Designing a minibinder against the small subunit of bacterial 3-isopropylmalate dehydratase

A surface that mixes hydrophobic side chains with charged groups and amides poses a double problem: a binder must cover the nonpolar area closely without stripping water from polar groups that it cannot pair. The largely helical site considered here, on the small subunit of bacterial 3-isopropylmalate dehydratase, is such a surface. All structures and changes in binding are computed predictions, not measurements.

Target sequence: MAGRAWKFGNDVDTDAIIPGRFLTNWNKHPERLKDFCFADARPEFAAGVRPGDVVVAGRNFGCGSSREGAPVAIRMTGVAVVIASSFARIFFRNAINVGLLPLESPEAAQDIRDGDLLEIDAVKGEIRNLTGGRAYAFKPLPAFLQEMLAGGGLARYVQRRLGITDC

Starting sequence of the 74-residue minibinder: DPNKDLVLALRIKRGRYFLVAYVQKRKTKKKLSELVVEIKREDVEEGVDIFKSTMKKIAKKHGMKFIYKIEIEN

A model of the two together, with the target as the first chain:
Amino acid sequence: MAGRAWKFGNDVDTDAIIPGRFLTNWNKHPERLKDFCFADARPEFAAGVRPGDVVVAGRNFGCGSSREGAPVAIRMTGVAVVIASSFARIFFRNAINVGLLPLESPEAAQDIRDGDLLEIDAVKGEIRNLTGGRAYAFKPLPAFLQEMLAGGGLARYVQRRLGITDC
Amino acid sequence: DPNKDLVLALRIKRGRYFLVAYVQKRKTKKKLSELVVEIKREDVEEGVDIFKSTMKKIAKKHGMKFIYKIEIEN
Repeated sequence: MAGRAWKFGNDVDTDAIIPGRFLTNWNKHPERLKDFCFADARPEFAAGVRPGDVVVAGRNFGCGSSREGAPVAIRMTGVAVVIASSFARIFFRNAINVGLLPLESPEAAQDIRDGDLLEIDAVKGEIRNLTGGRAYAFKPLPAFLQEMLAGGGLARYVQRRLGITDC
Repeated sequence: DPNKDLVLALRIKRGRYFLVAYVQKRKTKKKLSELVVEIKREDVEEGVDIFKSTMKKIAKKHGMKFIYKIEIEN
């Protein structure tokens, strides 16, 4: 399934992804964060994004304060993949935790233009740019993690397998 | 849950590597549930890091003690 690219720049921090003013008690209703994703940085994103679209950014995506609400906000919009030149380490781990696939590909991040139509093969480690007629490689996540991400993230997977219920 | 531990173990057995996650009773150490995932040696550092980070958050959310250990078996 193909999705449209939403391109951002370098050093997109967690406040740009989800402004702190929207995070009060977000854990109780995480689905609500989708309406405010990129509210200040790109106001048209929340209304225009569709399931399967892709966030594309430069270096250090998800920098700034550690907040799990940032990858949750992106995931709740129906975006399953972020392509960036690099990720802040804590954002990377939080994304995997909630089922948002962080793909590190400097070539793809540089070459993809806003609005390009993309197909992603996470197993093969390939991003196809249907608009530009090009393909880019990325290093796939370890195979054991890929099934866990498809089920809604590592946290959900572990809790289900161990019989730990949410309150 | 003050009576339970959430444990992550890196199990190394005859050159094979496993991430082992389980819940146990804190006092008796009896395992109540278990998840075992075999991983490649090249994935050990990243796999441990990701599971540890995730499981610490789960333990905090549910009031359990988090324990990480390495198990070496012949």

Each round makes one or more substitutions in the template, the best design so far, and is judged against it.

1. The first substitution is L35N, in the binder's third strand. Judged against the template, this variant's predicted hold on the target is looser. L35 lies against target Y157 and R161, and asparagine keeps these contacts while adding hydrogen bonds to both. Those bonds probably fail to repay the cost of desolvating an amide and giving up leucine's nonpolar surface. Leucine stays.

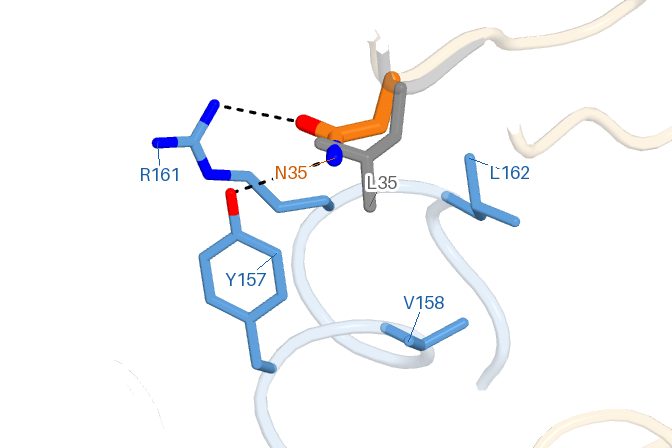
L35N beside target Y157, V158, R161 and L162, with the old side chain gray, the new one orange and the target's residues blue. Here and below, any dashes link polar atoms that lie close in one sampled model; the text goes by what most predictions agree on, which may be fewer bonds.

2. Carrying K57L in its first helix, the binder is expected to attach with about equal firmness. Lysine donates a hydrogen bond to target N94, whereas leucine only grazes N94 and N97. Elsewhere, binder H62 gains a hydrogen bond to target Q159. The lost bond may be worth little, or the new one may offset it. The template is unchanged.

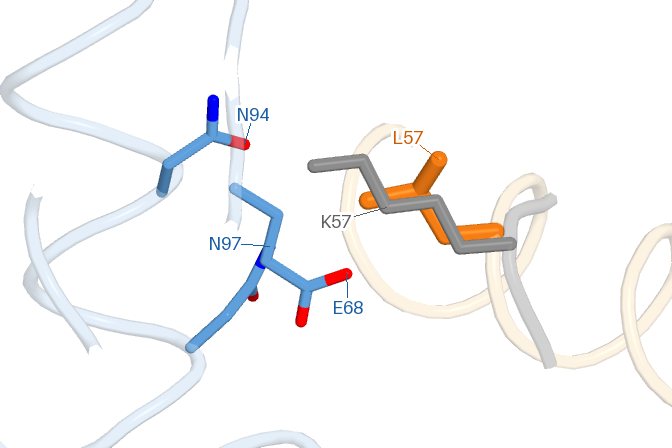
K57L with target E68, N94 and N97.

3. With V36I in the third strand and T54S in the first helix, predicted binding goes up. Neither valine nor isoleucine at 36 makes lasting contact with the target. Threonine at 54 hydrogen-bonds to target N97 and rests against N97, L154 and A155; serine keeps the bond and the L154 contact. Removing a methyl group may relieve crowding, although the two substitutions are not tested separately. Both enter the template.

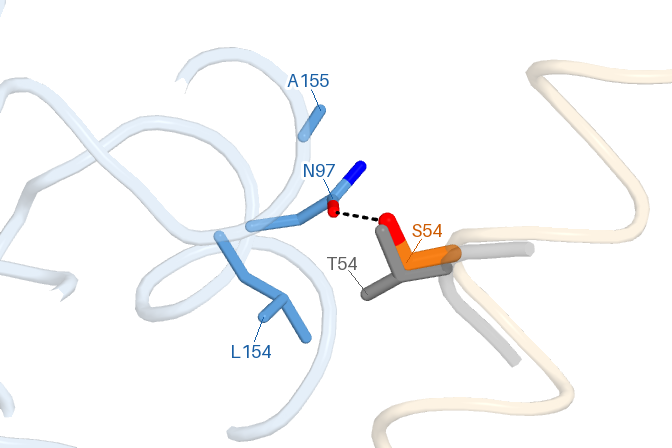
T54S with target N97, L154 and A155.

4. The S53F variant, altered in the same helix, has a firmer modelled hold than the template. Serine scarcely reaches target R93, but phenylalanine lies against both R93 and N94. Binder E46 also gains contact with target P142, and binder D49 a salt bridge to R89, while binder K57 loses its hydrogen bond to N94. The ring plausibly helps by covering the flat groups and methylenes that even polar side chains offer. S53F is carried forward.

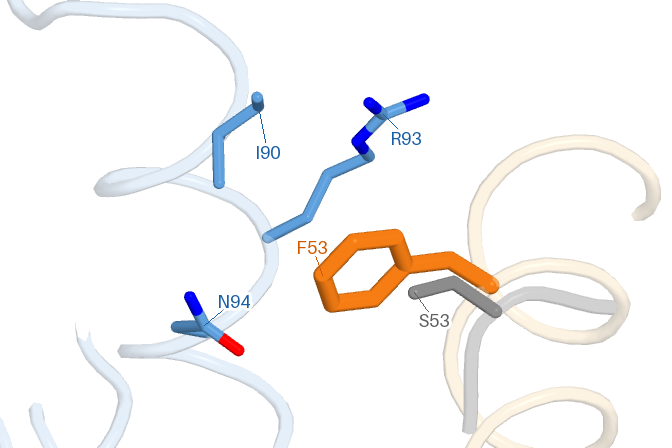
S53F with target I90, R93 and N94.

5. Carrying Y22E in the second strand together with S54N, the binder is predicted to attach less firmly. Position 22 only brushes target L162 in either form. Asparagine at 54 retains the hydrogen bond to target N97 and, like the earlier threonine, presses on N97, L154 and A155. Binder F53 gains contact with N97, but binder I50 and F51 lose R93 and V158, respectively. Renewed crowding at 54 is a reasonable inference, though Y22E may contribute. Neither is kept.

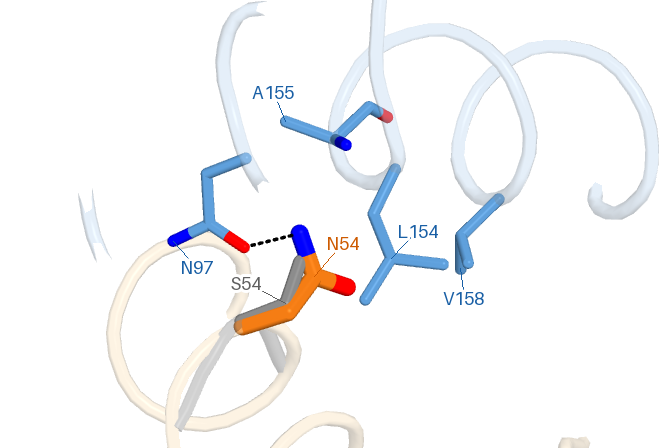
S54N with target N97, L154, A155 and V158.

6. With F53H, computed binding stays about level. Histidine preserves the contact with target R93, reaches I90 and hydrogen-bonds to N94, against which phenylalanine simply rests. Binder D43 loses contact with target F144, and binder I50 with R93. Either ring appears to suit this partly polar patch, and the template retains phenylalanine.

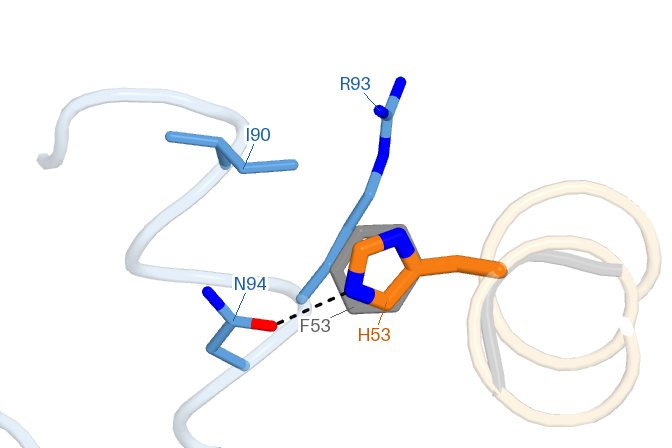
F53H with target I90, R93 and N94.

7. With L6E in the first strand, the predicted hold is neither appreciably firmer nor looser than the template's. Both side chains merely skirt target L162 and I164, and binder L35 loses its contact with target V158. Position 6 seems peripheral enough to accept a charge. The substitution is not adopted.

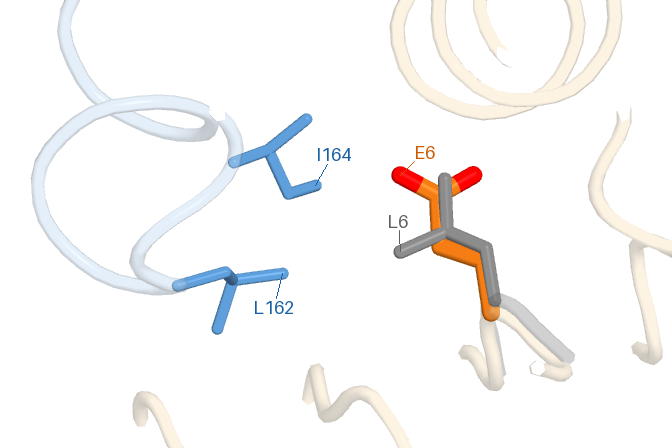
L6E with target L162 and I164.

8. Carrying I39V in a loop and F51Y in the first helix, the binder is expected to attach less firmly. Valine at 39 still meets target F144. F51 sits among target F144, M148, L154 and V158, and tyrosine keeps all but M148. Binder V37 also loses M148, while binder E46 and I50 lose P142 and R93, respectively. A hydroxyl group may be poorly accommodated in this hydrophobic cluster, but its effect cannot be separated from the shortening at 39. Both substitutions are dropped.

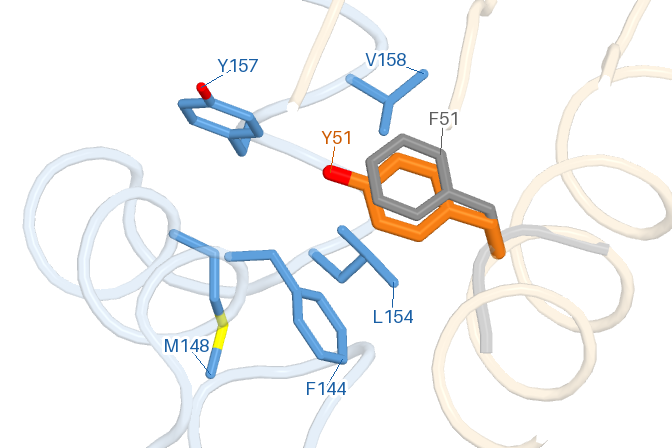
F51Y with target F144, M148, L154, Y157 and V158.

9. With E46F, in the first helix, modelled binding rises. Glutamate touches only target P142, whereas phenylalanine reaches F92 and L145 as well. These neighbors are all nonpolar, so the gain probably comes from covering them with a ring and removing a carboxylate from their vicinity. E46F joins the template.

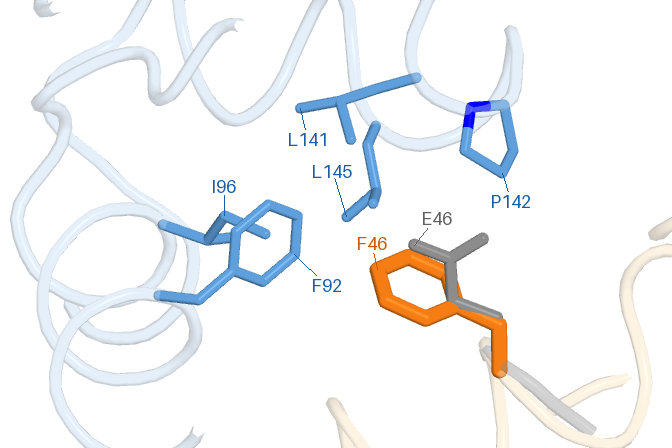
E46F with target F92, I96, L141, P142 and L145.

10. Judged against the template, the D49W variant has much the same predicted hold. In the first helix, aspartate forms a salt bridge with target R93; tryptophan instead spreads over R89, F92 and R93, and binder F53 gains contact with I90. Broader packing seems to compensate for the lost charge pair without surpassing it. Aspartate remains.

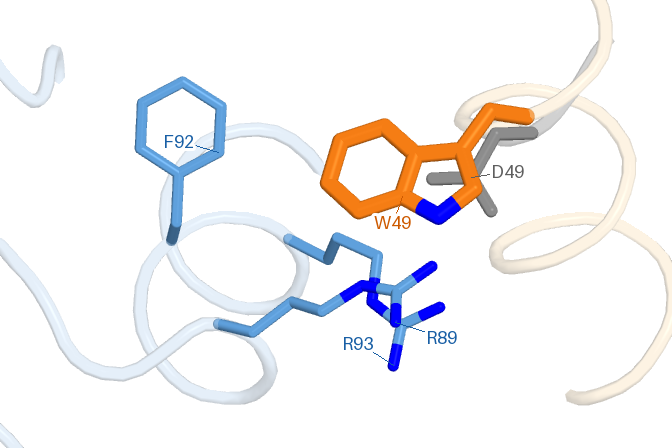
D49W with target R89, F92 and R93.

11. Carrying K60E, farther along that helix, the binder is computed to attach about as firmly as before. Neither residue engages the target consistently, which probably explains why reversing the charge matters so little. The template keeps lysine.

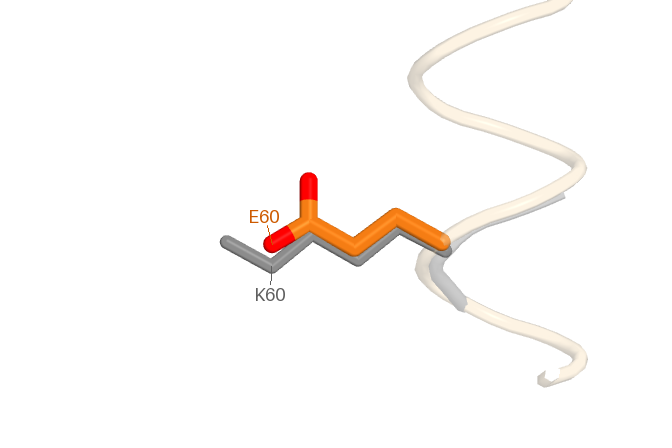
K60E, with no target residue near enough to be drawn.

12. With V37I, in the third strand, predicted binding essentially stays put. Valine rests on target F144 and M148, while isoleucine, despite its size, only skims these and Y157. Binder L35 exchanges target Y157 and V158 for L162, and binder I50 gains L145. The extra carbon appears to redistribute packing without improving it, and valine is retained.

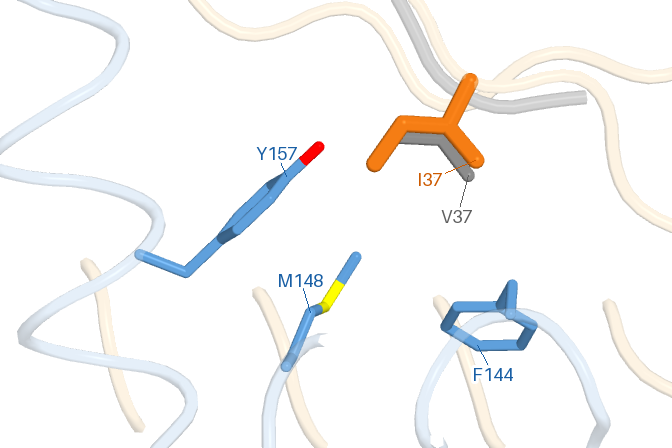
V37I with target F144, M148 and Y157.

13. The S54F variant's predicted hold is far looser than the template's. Phenylalanine contacts target N97, L154, A155 and V158, but cannot make serine's hydrogen bond to N97, and binder I58 loses contact with V158. The ring probably wedges into a space too narrow for it while depriving N97 of a partner. This reading agrees with the threonine and asparagine variants, although those comparisons involve accompanying substitutions. Serine stays.

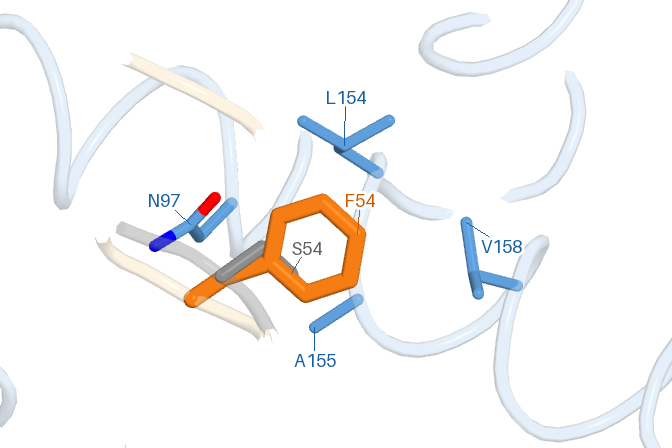
S54F with target N97, L154, A155 and V158.

14. Carrying K61N, late in the first helix, the binder is expected to attach with similar firmness. Lysine's salt bridge to target D166 disappears, and asparagine finds no stable partner. Binder H62 gains a hydrogen bond to the backbone of target T165, while binder D43 loses F144. Either these changes balance or the salt bridge contributes little. The template is unchanged.

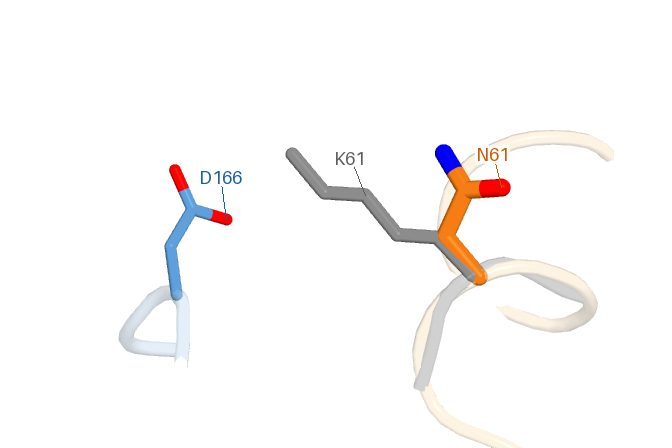
K61N with target D166.

15. With K61G, computed binding remains about where it was. Glycine likewise gives up the salt bridge to target D166 and makes no lasting contact, while binder L35 gains target L162. Since both replacements are tolerated, the charge pair appears dispensable, perhaps because water competes well for it. Glycine is not adopted.

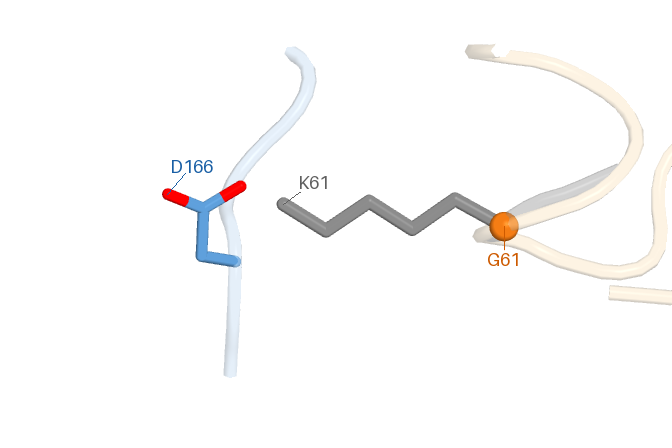
K61G with target D166.

The best design overall is the template established in round 9. It carries V36I, E46F, S53F and T54S, is predicted to bind far better than the starting design, and has a confidently modelled interface.

Final sequence: DPNKDLVLALRIKRGRYFLVAYVQKRKTKKKLSELIVEIKREDVEFGVDIFKFSMKKIAKKHGMKFIYKIEIEN

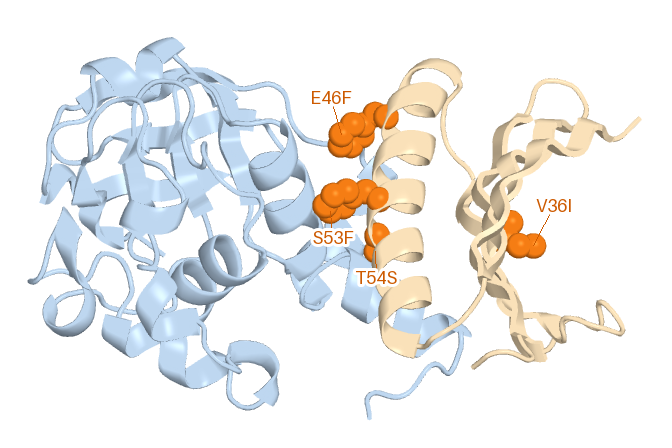
The final complex, with the target pale blue, the binder pale orange and the side chains that differ from the start shown as orange spheres.

The predictions favor a binder whose first helix carries most of the interface, supported by hydrophobic strand and loop residues. Binder F51 occupies the cluster of target F144, M148, L154 and V158, with binder L19, V37 and I39 also covering F144. Binder L35 rests on target Y157, V158 and R161, where leucine is preferred to asparagine. Binder I50 and I58 extend the packing toward target I96 and I164, and binder V23 and S33 meet L162, although these positions are not varied.

Along the helix, the predictions favor phenylalanine at 46 against target F92, P142 and L145, a phenylalanine or histidine ring at 53 beside target R93 and N94, and a small hydrogen-bonding residue, serine, at 54 facing target N97. Binder position 49 accepts either aspartate or tryptophan, and 6, 37, 57, 60 and 61 tolerate the replacements tried. Above all, the predictions argue against bulk at 54. They also disfavor a polar amide at 35 and, less certainly, a hydroxyl on the ring at 51.